Client: The target is a DUF1488 domain-containing protein from Sodalis. Where on it does my antibody Fv sit?

Target sequence: MNQAIHFPDLEQWDAERQSVCFPALVGGMRAECQVSAGWLYSRFSSAAAESHPLALFRQHRLDVEDAMESLIAQGMDIDGRYCLS

Starting Fv: VH: EVQLLESGGGLVQPGGSLRLSCAASGFNFITLISSWVRQAPGKGLEWVSSIFEFLGSTYYADSVKGRFTISRDNSKNTLYLQMNSLRAEDTAVYYCARMILDFSLGGLSTVVWGQGTTVTVSS VL: QAVLTQPASLSASPGASASLTCTLRSGINVGAKNIYWYQQKPGSPPQYLLRYASDSKKQQGSGVPSRFSGSKDASANAGILLISGLQSEDEADYYCMIEHSGGLVFGGGTKLTVL

Modelled complex:
């Protein structure tokens, strides 16, 4: 509750990174986030094994955001980008 | 403590134009998302347009796309809606609504609504 | 199919509870959305009541009584606004909202009558 993080509904698939990329607003400052297809499939693939990673992200967005908030709270960026992989 | 006030409504003929303004007042807040939401007489709330303040991207309902333009003036903390080619079905009370971080409330996000400004499109 | 569906009206007695539903269209998972709720009384602008994503991710609006609460019914793909201990001043229109595809989507609203 002490740090307001908002994740706008502006996700995009990045084929080069094989990741879903999306912005975060951390205390009003823009941060860049990504979650790999591998991470998504490892957590959410049971009934949705044939789903595109973007569809898995949209289905499970709040769980991905929980994991991402933990990275942001710990300052665990790589070159200004917070990555789940 | 954060307050929003719309202005610029009025009576206009079909095909005319109006520019709505929404001034924000208060201290210790930042706006994340600014939106225009309208309500036709006796009807529900209809989203019109949004701007993501730190991203700069804008979004419009299909019913207004190409006719309305959302913009802001950060130096005056003011949101605008330019409405062109107005139609009778645009008749409504227009509200601004903002998702903000209110630092006087510990940085919690919240949603603030203005009082509305009335647009009437009639011959 | 509408993105958000709310019943047009609901009646309940003073002191009882009202459960207002906001059903998401097939293909949009309620479990992935913050559900925002607004109250609107005649002649007034809407007022923010609360948002609910989960019990650990929720926020009550400033000055909103604790008898207003949010939840979700995953099997119905619906957000729920619960108003307990109904009072006559709770008679109003209630709207749900989600962020979707960069925009906002409102339900059609429910008129709550307290008899």
């Amino acid at each position: 509750m002490n740090q307001a993080i908002h994740f706008p509904d502006l996700e995009q698939w990045d084929a080069e990174r094989q990741s879903v990329c999306f912005p975060a607003l951390v205390g009003g400052m823009r941060a860049e986030c990504q979650v790999s297809a591998g991470w998504l499939y490892s957590r959410f693939s049971s009934a949705a094994a044939e789903s595109h990673p973007l569809a898995l992200f949209r289905q499970h967005r709040l769980d991905v955001e929980d994991a991402m908030e933990s990275l942001i709270a710990q300052g665990m960026d790589i070159d200004g980008r917070y990555c789940l992989s | 403590e954060v307050q929003l006030l719309e202005s610029g409504g009025g009576l206009v003929q079909p095909g005319g134009s109006l520019r709505l303004s929404c001034a924000a007042s208060g201290f210790n807040f930042i706006t994340l998302i600014s939106s225009w939401v309208r309500q036709a007489p006796g009807k529900g709330l209809e989203w019109v347009s949004s701007i993501f303040e730190f991203l700069g991207s804008t979004y419009y309902a299909d019913s207004v796309k190409g006719r309305f333009t959302i913009s802001r003036d950060n130096s005056k903390n003011t949101l605008y809606l330019q409405m062109n080619s107005l139609r009778a079905e645009d008749t409504a009370v227009y509200y601004c609504a903002r998702m903000i971080l209110d630092f006087s409330l510990g940085g919690l996000s919240t949603v603030v609504w203005g009082q509305g400004t009335t647009v009437t499109v009639s011959s | 199919q509408a993105v958000l569906t709310q019943p047009a009206s609901l009646s309940a007695s003073p002191g009882a509870s009202a459960s207002l539903t906001c059903t998401l269209r097939s293909g949009i998972n309620v479990g992935a959305k913050n559900i925002y709720w607004y109250q609107q009384k005649p002649g007034s602008p809407p007022q923010y009541l609360l948002r609910y994503a989960s019990d650990s991710k929720k926020q009550q609006g400033s000055g909103v009584p604790s008898r207003f609460s949010g939840s979700k019914d995953a099997s119905a793909n619906a957000g729920i606004l619960l108003i307990s201990g109904l009072q006559s001043e709770d008679e109003a229109d209630y709207y749900c909202m989600i962020e979707h595809s960069g925009g906002l989507v409102f339900g059609g609203g429910t008129k709550l009558t307290v008899l």

Consultant: The modelled site takes in a loop near the target's N terminus, neighbouring strands and a helical stretch. Every structure and effect discussed here is computed, and none is measured. Residues are numbered sequentially along each chain, without an antibody numbering scheme.

Client: With the starting design as the baseline, what does light-chain A32G in CDR-L1 do?

Consultant: Predicted affinity decreases. Light-chain Ala32 only grazes target Arg58, Gln59, Arg61 and Leu62, and the glycine variant cannot be placed reliably. Such faint contacts explain little, though removing the methyl group may make the loop too flexible.

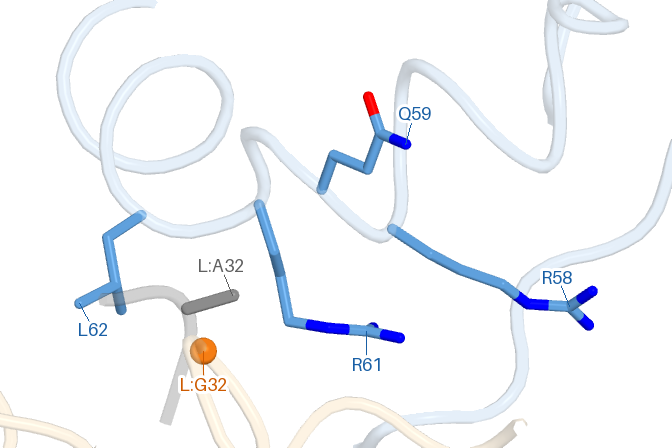
Light-chain A32G beside target Arg58, Gln59, Arg61 and Leu62, with the old side chain gray, the new residue orange and the target's residues blue. Each close-up shows one of several predicted models, with close polar atoms joined by dashes; the text goes by what most predictions agree on, which may be fewer bonds.

Client: What about light-chain E99N in CDR-L3?

Consultant: It underperforms in silico. Light-chain Glu99 hydrogen-bonds to target His6, while the variant has no dependable pose. Asparagine is shorter and uncharged, so it may be a poorer partner for the histidine ring.

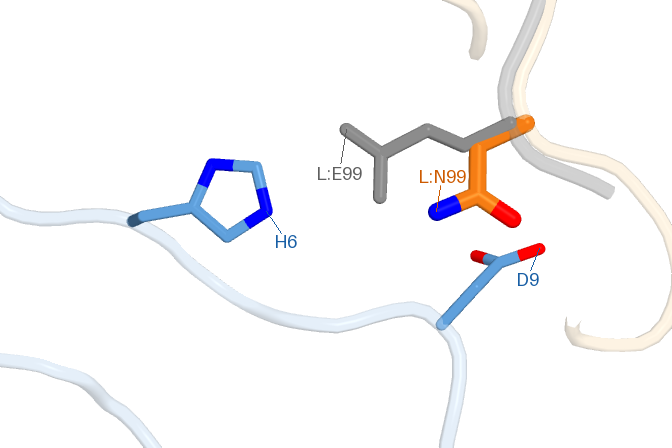
Light-chain E99N with target His6 and Asp9.

Client: And light-chain K33Q in CDR-L1?

Consultant: The calculation disfavors it. Light-chain Lys33 forms a salt bridge with target Asp9. The variant's placement is uncertain, but neutral glutamine cannot supply that charge pairing, which probably accounts for the loss.

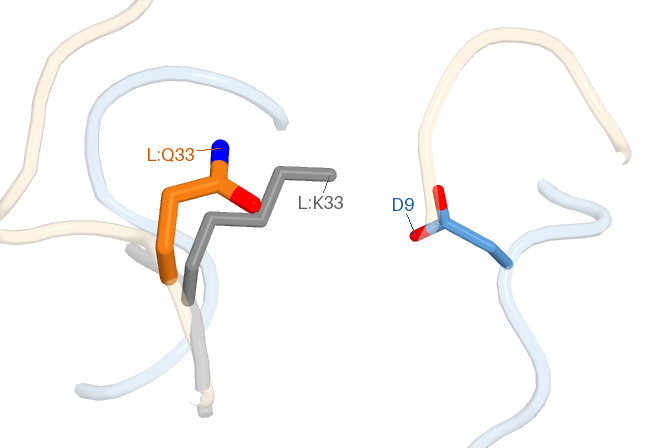
Light-chain K33Q with target Asp9.

Client: How does heavy-chain M99H in CDR-H3 fare?

Consultant: It is predicted to weaken binding. Heavy-chain Met99 rests against target His6, and with histidine the model settles on no clear arrangement. A flexible, nonpolar side chain may fit against the target's ring better than a rigid, polar one.

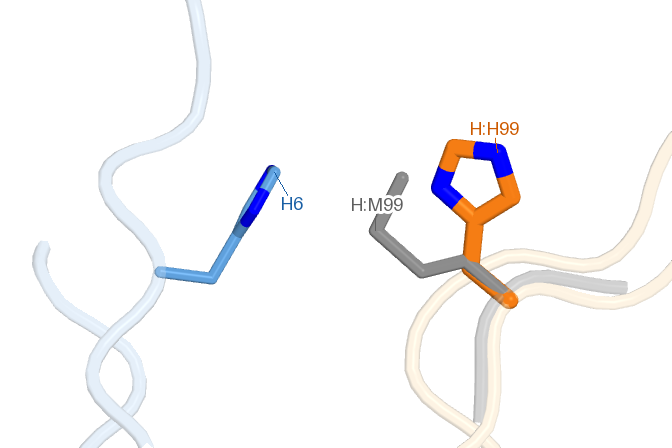
Heavy-chain M99H with target His6.

Client: What happens with heavy-chain I30V in CDR-H1?

Consultant: By the model, this variant is less likely to bind. Heavy-chain Ile30 just brushes target Gly27 and Gly28, and the valine variant lacks a trustworthy pose. The contacts do not explain why one carbon matters.

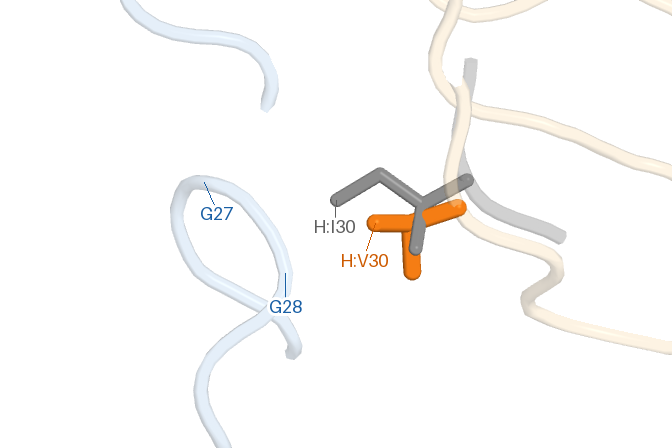
Heavy-chain I30V with target Gly27 and Gly28.

Client: And light-chain K57N in CDR-L2?

Consultant: Predicted affinity falls, so the starting design is still the baseline. Light-chain Lys57 makes salt bridges with Asp66 and Glu69 on the target's helix. The variant's contacts are uncertain, but this acidic patch plausibly needs the charge and reach that asparagine lacks.

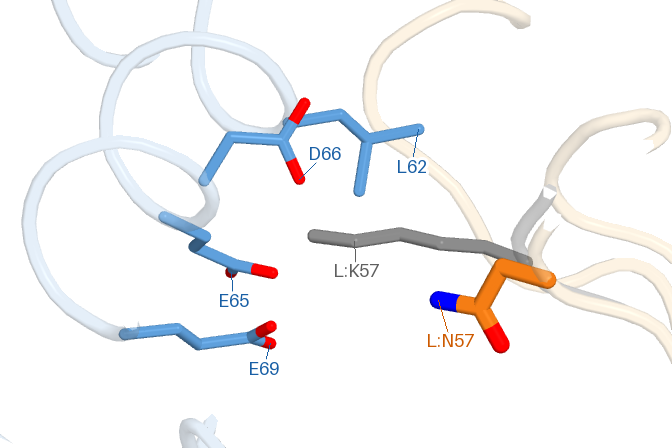
Light-chain K57N with target Leu62, Glu65, Asp66 and Glu69.

Client: What does light-chain N34R in CDR-L1 do?

Consultant: Predicted affinity increases, and the mutation joins the baseline. Light-chain Asn34 hardly reaches target Leu62, whereas arginine forms a salt bridge with target Glu65. Heavy-chain Leu101 loses its packing against target Ala4, but placing a long, positive side chain by the acidic helix appears to outweigh that.

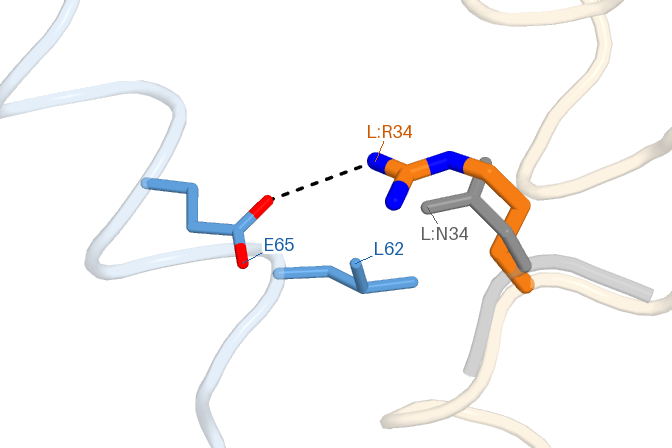
Light-chain N34R with target Leu62 and Glu65.

Client: How about light-chain H100R in CDR-L3?

Consultant: It outperforms the baseline in silico by a wide margin and is carried forward. Histidine and arginine both make only glancing contact with target Asp9, so the contacts do not account for the gain. Longer-range attraction between arginine and the aspartate is one possibility.

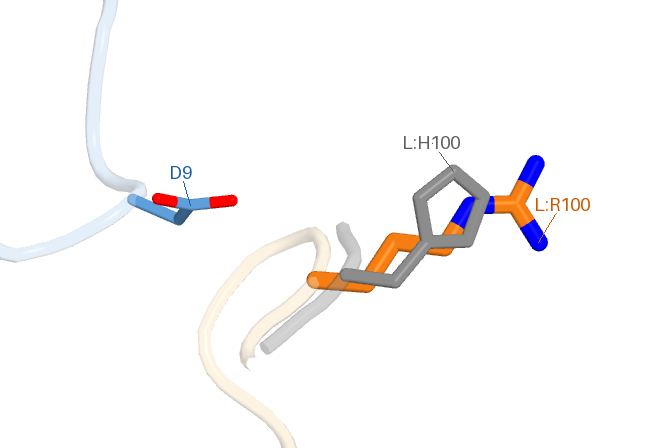
Light-chain H100R with target Asp9.

Client: On that baseline, what does light-chain E99I do?

Consultant: It is predicted to weaken binding greatly. Isoleucine's side chain cannot reproduce the hydrogen bond from light-chain Glu99 to target His6, and no reliable pose emerges. Together with the asparagine trial, this suggests that the position needs glutamate's reach, its charge or both.

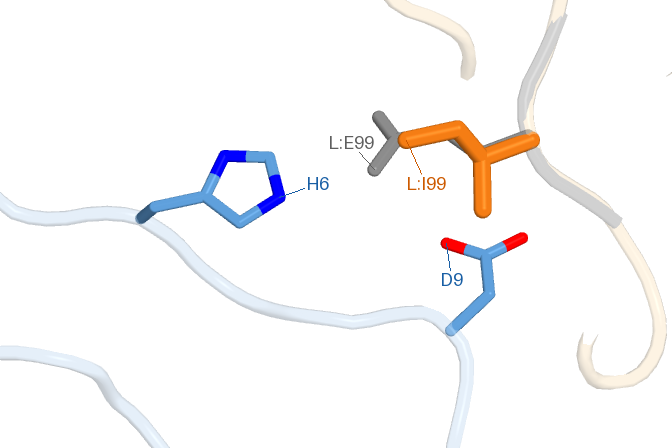
Light-chain E99I with target His6 and Asp9.

Client: And light-chain R100Y?

Consultant: The calculation disfavors it, so arginine stays. Tyrosine skims target Asp9 just as arginine does, leaving no clear change in contacts. Arginine ranks above both tyrosine and the mostly neutral histidine, which fits a role for positive charge without proving it.

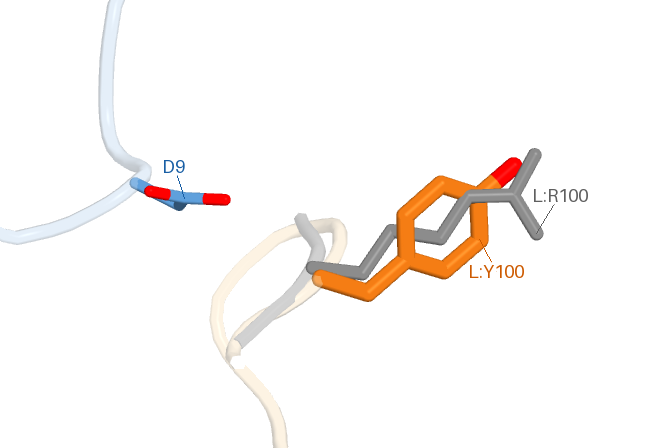
Light-chain R100Y with target Asp9.

Client: What comes of heavy-chain M99R?

Consultant: Predicted affinity drops sharply. Heavy-chain Met99 lies against target His6 in the baseline, while the arginine variant cannot be positioned with confidence. Since histidine also underperforms here, the likely preference is for nonpolar packing.

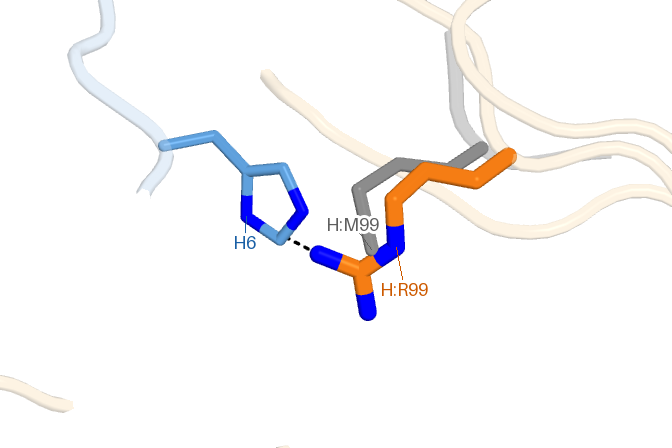
Heavy-chain M99R with target His6.

Client: How does heavy-chain S109I in CDR-H3 fare?

Consultant: It is predicted to strengthen binding and enters the baseline. Heavy-chain Ser109 has no consistent contact with the target, whereas isoleucine nestles against target Ala4. The larger, hydrophobic side chain probably covers nonpolar surface that serine leaves open.

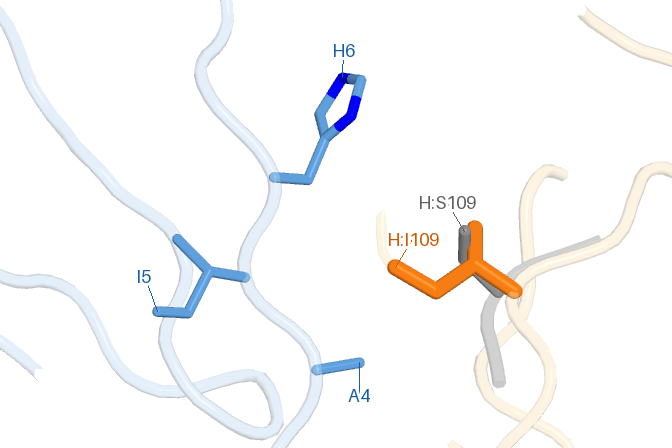
Heavy-chain S109I with target Ala4, Ile5 and His6.

Client: What about heavy-chain F54A in CDR-H2?

Consultant: The calculation favors it, and it is kept. Heavy-chain Phe54 presses against target Gly28, while alanine only lightly meets target Leu25, Gly28 and Arg30. Reduced contact does not itself explain a gain, but the bulky ring may have hindered the loop from settling against the strands.

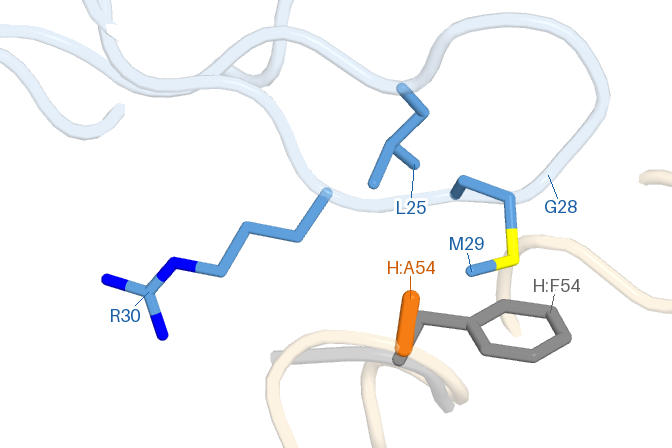
Heavy-chain F54A with target Leu25, Gly28, Met29 and Arg30.

Client: And next door, heavy-chain L55I?

Consultant: Predicted affinity is essentially unchanged, so leucine stays. Both side chains sit against target Pro23, Leu25 and Arg30. This patch seems to accept either branching pattern in a hydrophobic residue of that size.

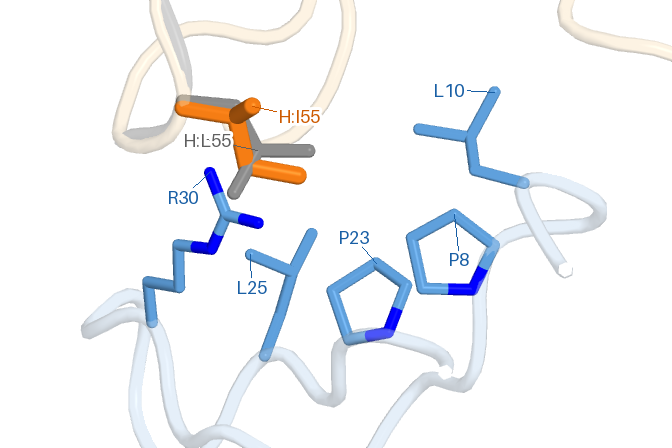
Heavy-chain L55I with target Pro8, Leu10, Pro23, Leu25 and Arg30.

Client: What does light-chain K33R do?

Consultant: It performs about level with the baseline in silico and is not adopted. Like lysine, arginine forms the salt bridge with target Asp9 and lies near the similarly charged target Arg61. Light-chain Ser101 also gains a backbone hydrogen bond to Asp9, without evident benefit. Set beside the glutamine trial, this points to positive charge as what matters.

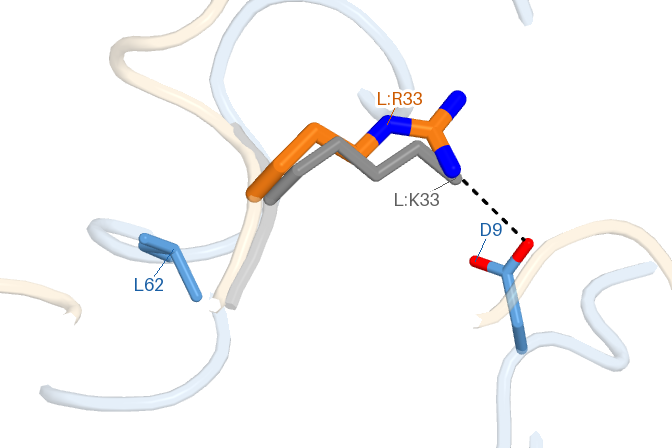
Light-chain K33R with target Asp9 and Leu62.

Client: And light-chain S101Q in CDR-L3?

Consultant: By the model, it is about as likely to bind as the baseline, which stands. Light-chain Ser101 makes only marginal contact with target Asp9 and Leu10, while glutamine makes a backbone hydrogen bond to Asp9. Serine shows such a bond in the starting design too, so it probably depends little on the side chain.

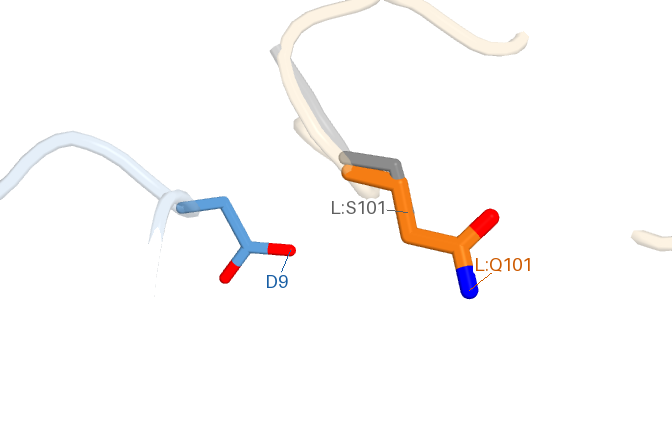
Light-chain S101Q with target Asp9.

Client: Which design ranks highest overall?

Consultant: The one combining light-chain N34R/H100R with heavy-chain F54A/S109I. It far outperforms the start in silico, and its interface is predicted with confidence.

Its sequence is: VH: EVQLLESGGGLVQPGGSLRLSCAASGFNFITLISSWVRQAPGKGLEWVSSIFEALGSTYYADSVKGRFTISRDNSKNTLYLQMNSLRAEDTAVYYCARMILDFSLGGLITVVWGQGTTVTVSS VL: QAVLTQPASLSASPGASASLTCTLRSGINVGAKRIYWYQQKPGSPPQYLLRYASDSKKQQGSGVPSRFSGSKDASANAGILLISGLQSEDEADYYCMIERSGGLVFGGGTKLTVL

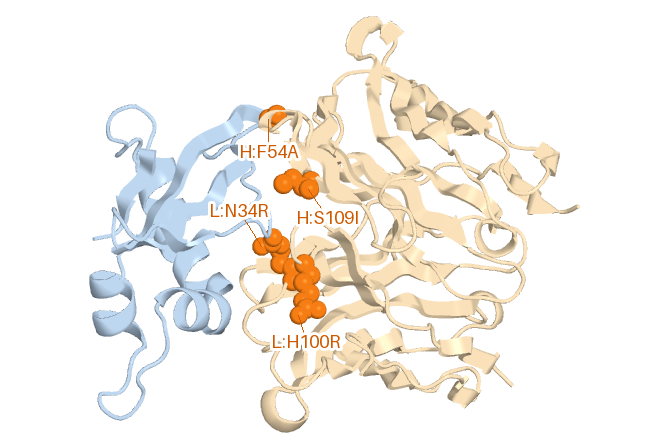
The whole final complex, with the target pale blue, the binder pale orange and the side chains that differ from the start as orange spheres.

Client: So what does this target want from a binder?

Consultant: The predictions favor long, positive light-chain side chains facing its acidic residues. In the final model, light-chain Lys33 pairs with target Asp9, and arginine serves about equally there. Light-chain Arg34 pairs with target Glu65 and hydrogen-bonds to the backbone of target Phe7, while light-chain Lys57 pairs with target Glu69. Arginine is also preferred at light-chain position 100, despite little direct contact. Further hydrogen bonds run from light-chain Asn29 and Gly102 to the target backbone at Gln59 and Asp9, respectively.

Around target His6, the calculation prefers a hydrogen bond from light-chain Glu99 and nonpolar packing from heavy-chain Met99. The heavy chain supplies the remaining hydrophobic contacts: Phe52 on target Pro8 and Leu10, Tyr59 on target Leu10, Leu101 on target Gly27, and Ile109 on target Ala4. Against the strands, leucine or isoleucine suits heavy-chain position 55, with a small residue favored at 54.

The predictions argue against neutralizing light-chain positions 33, 57 or 100, and against trimming light-chain Ala32 or heavy-chain Ile30, however faint their contacts look. Above all, they disfavor replacing the partners of target His6, especially with isoleucine at light-chain position 99 or arginine at heavy-chain position 99.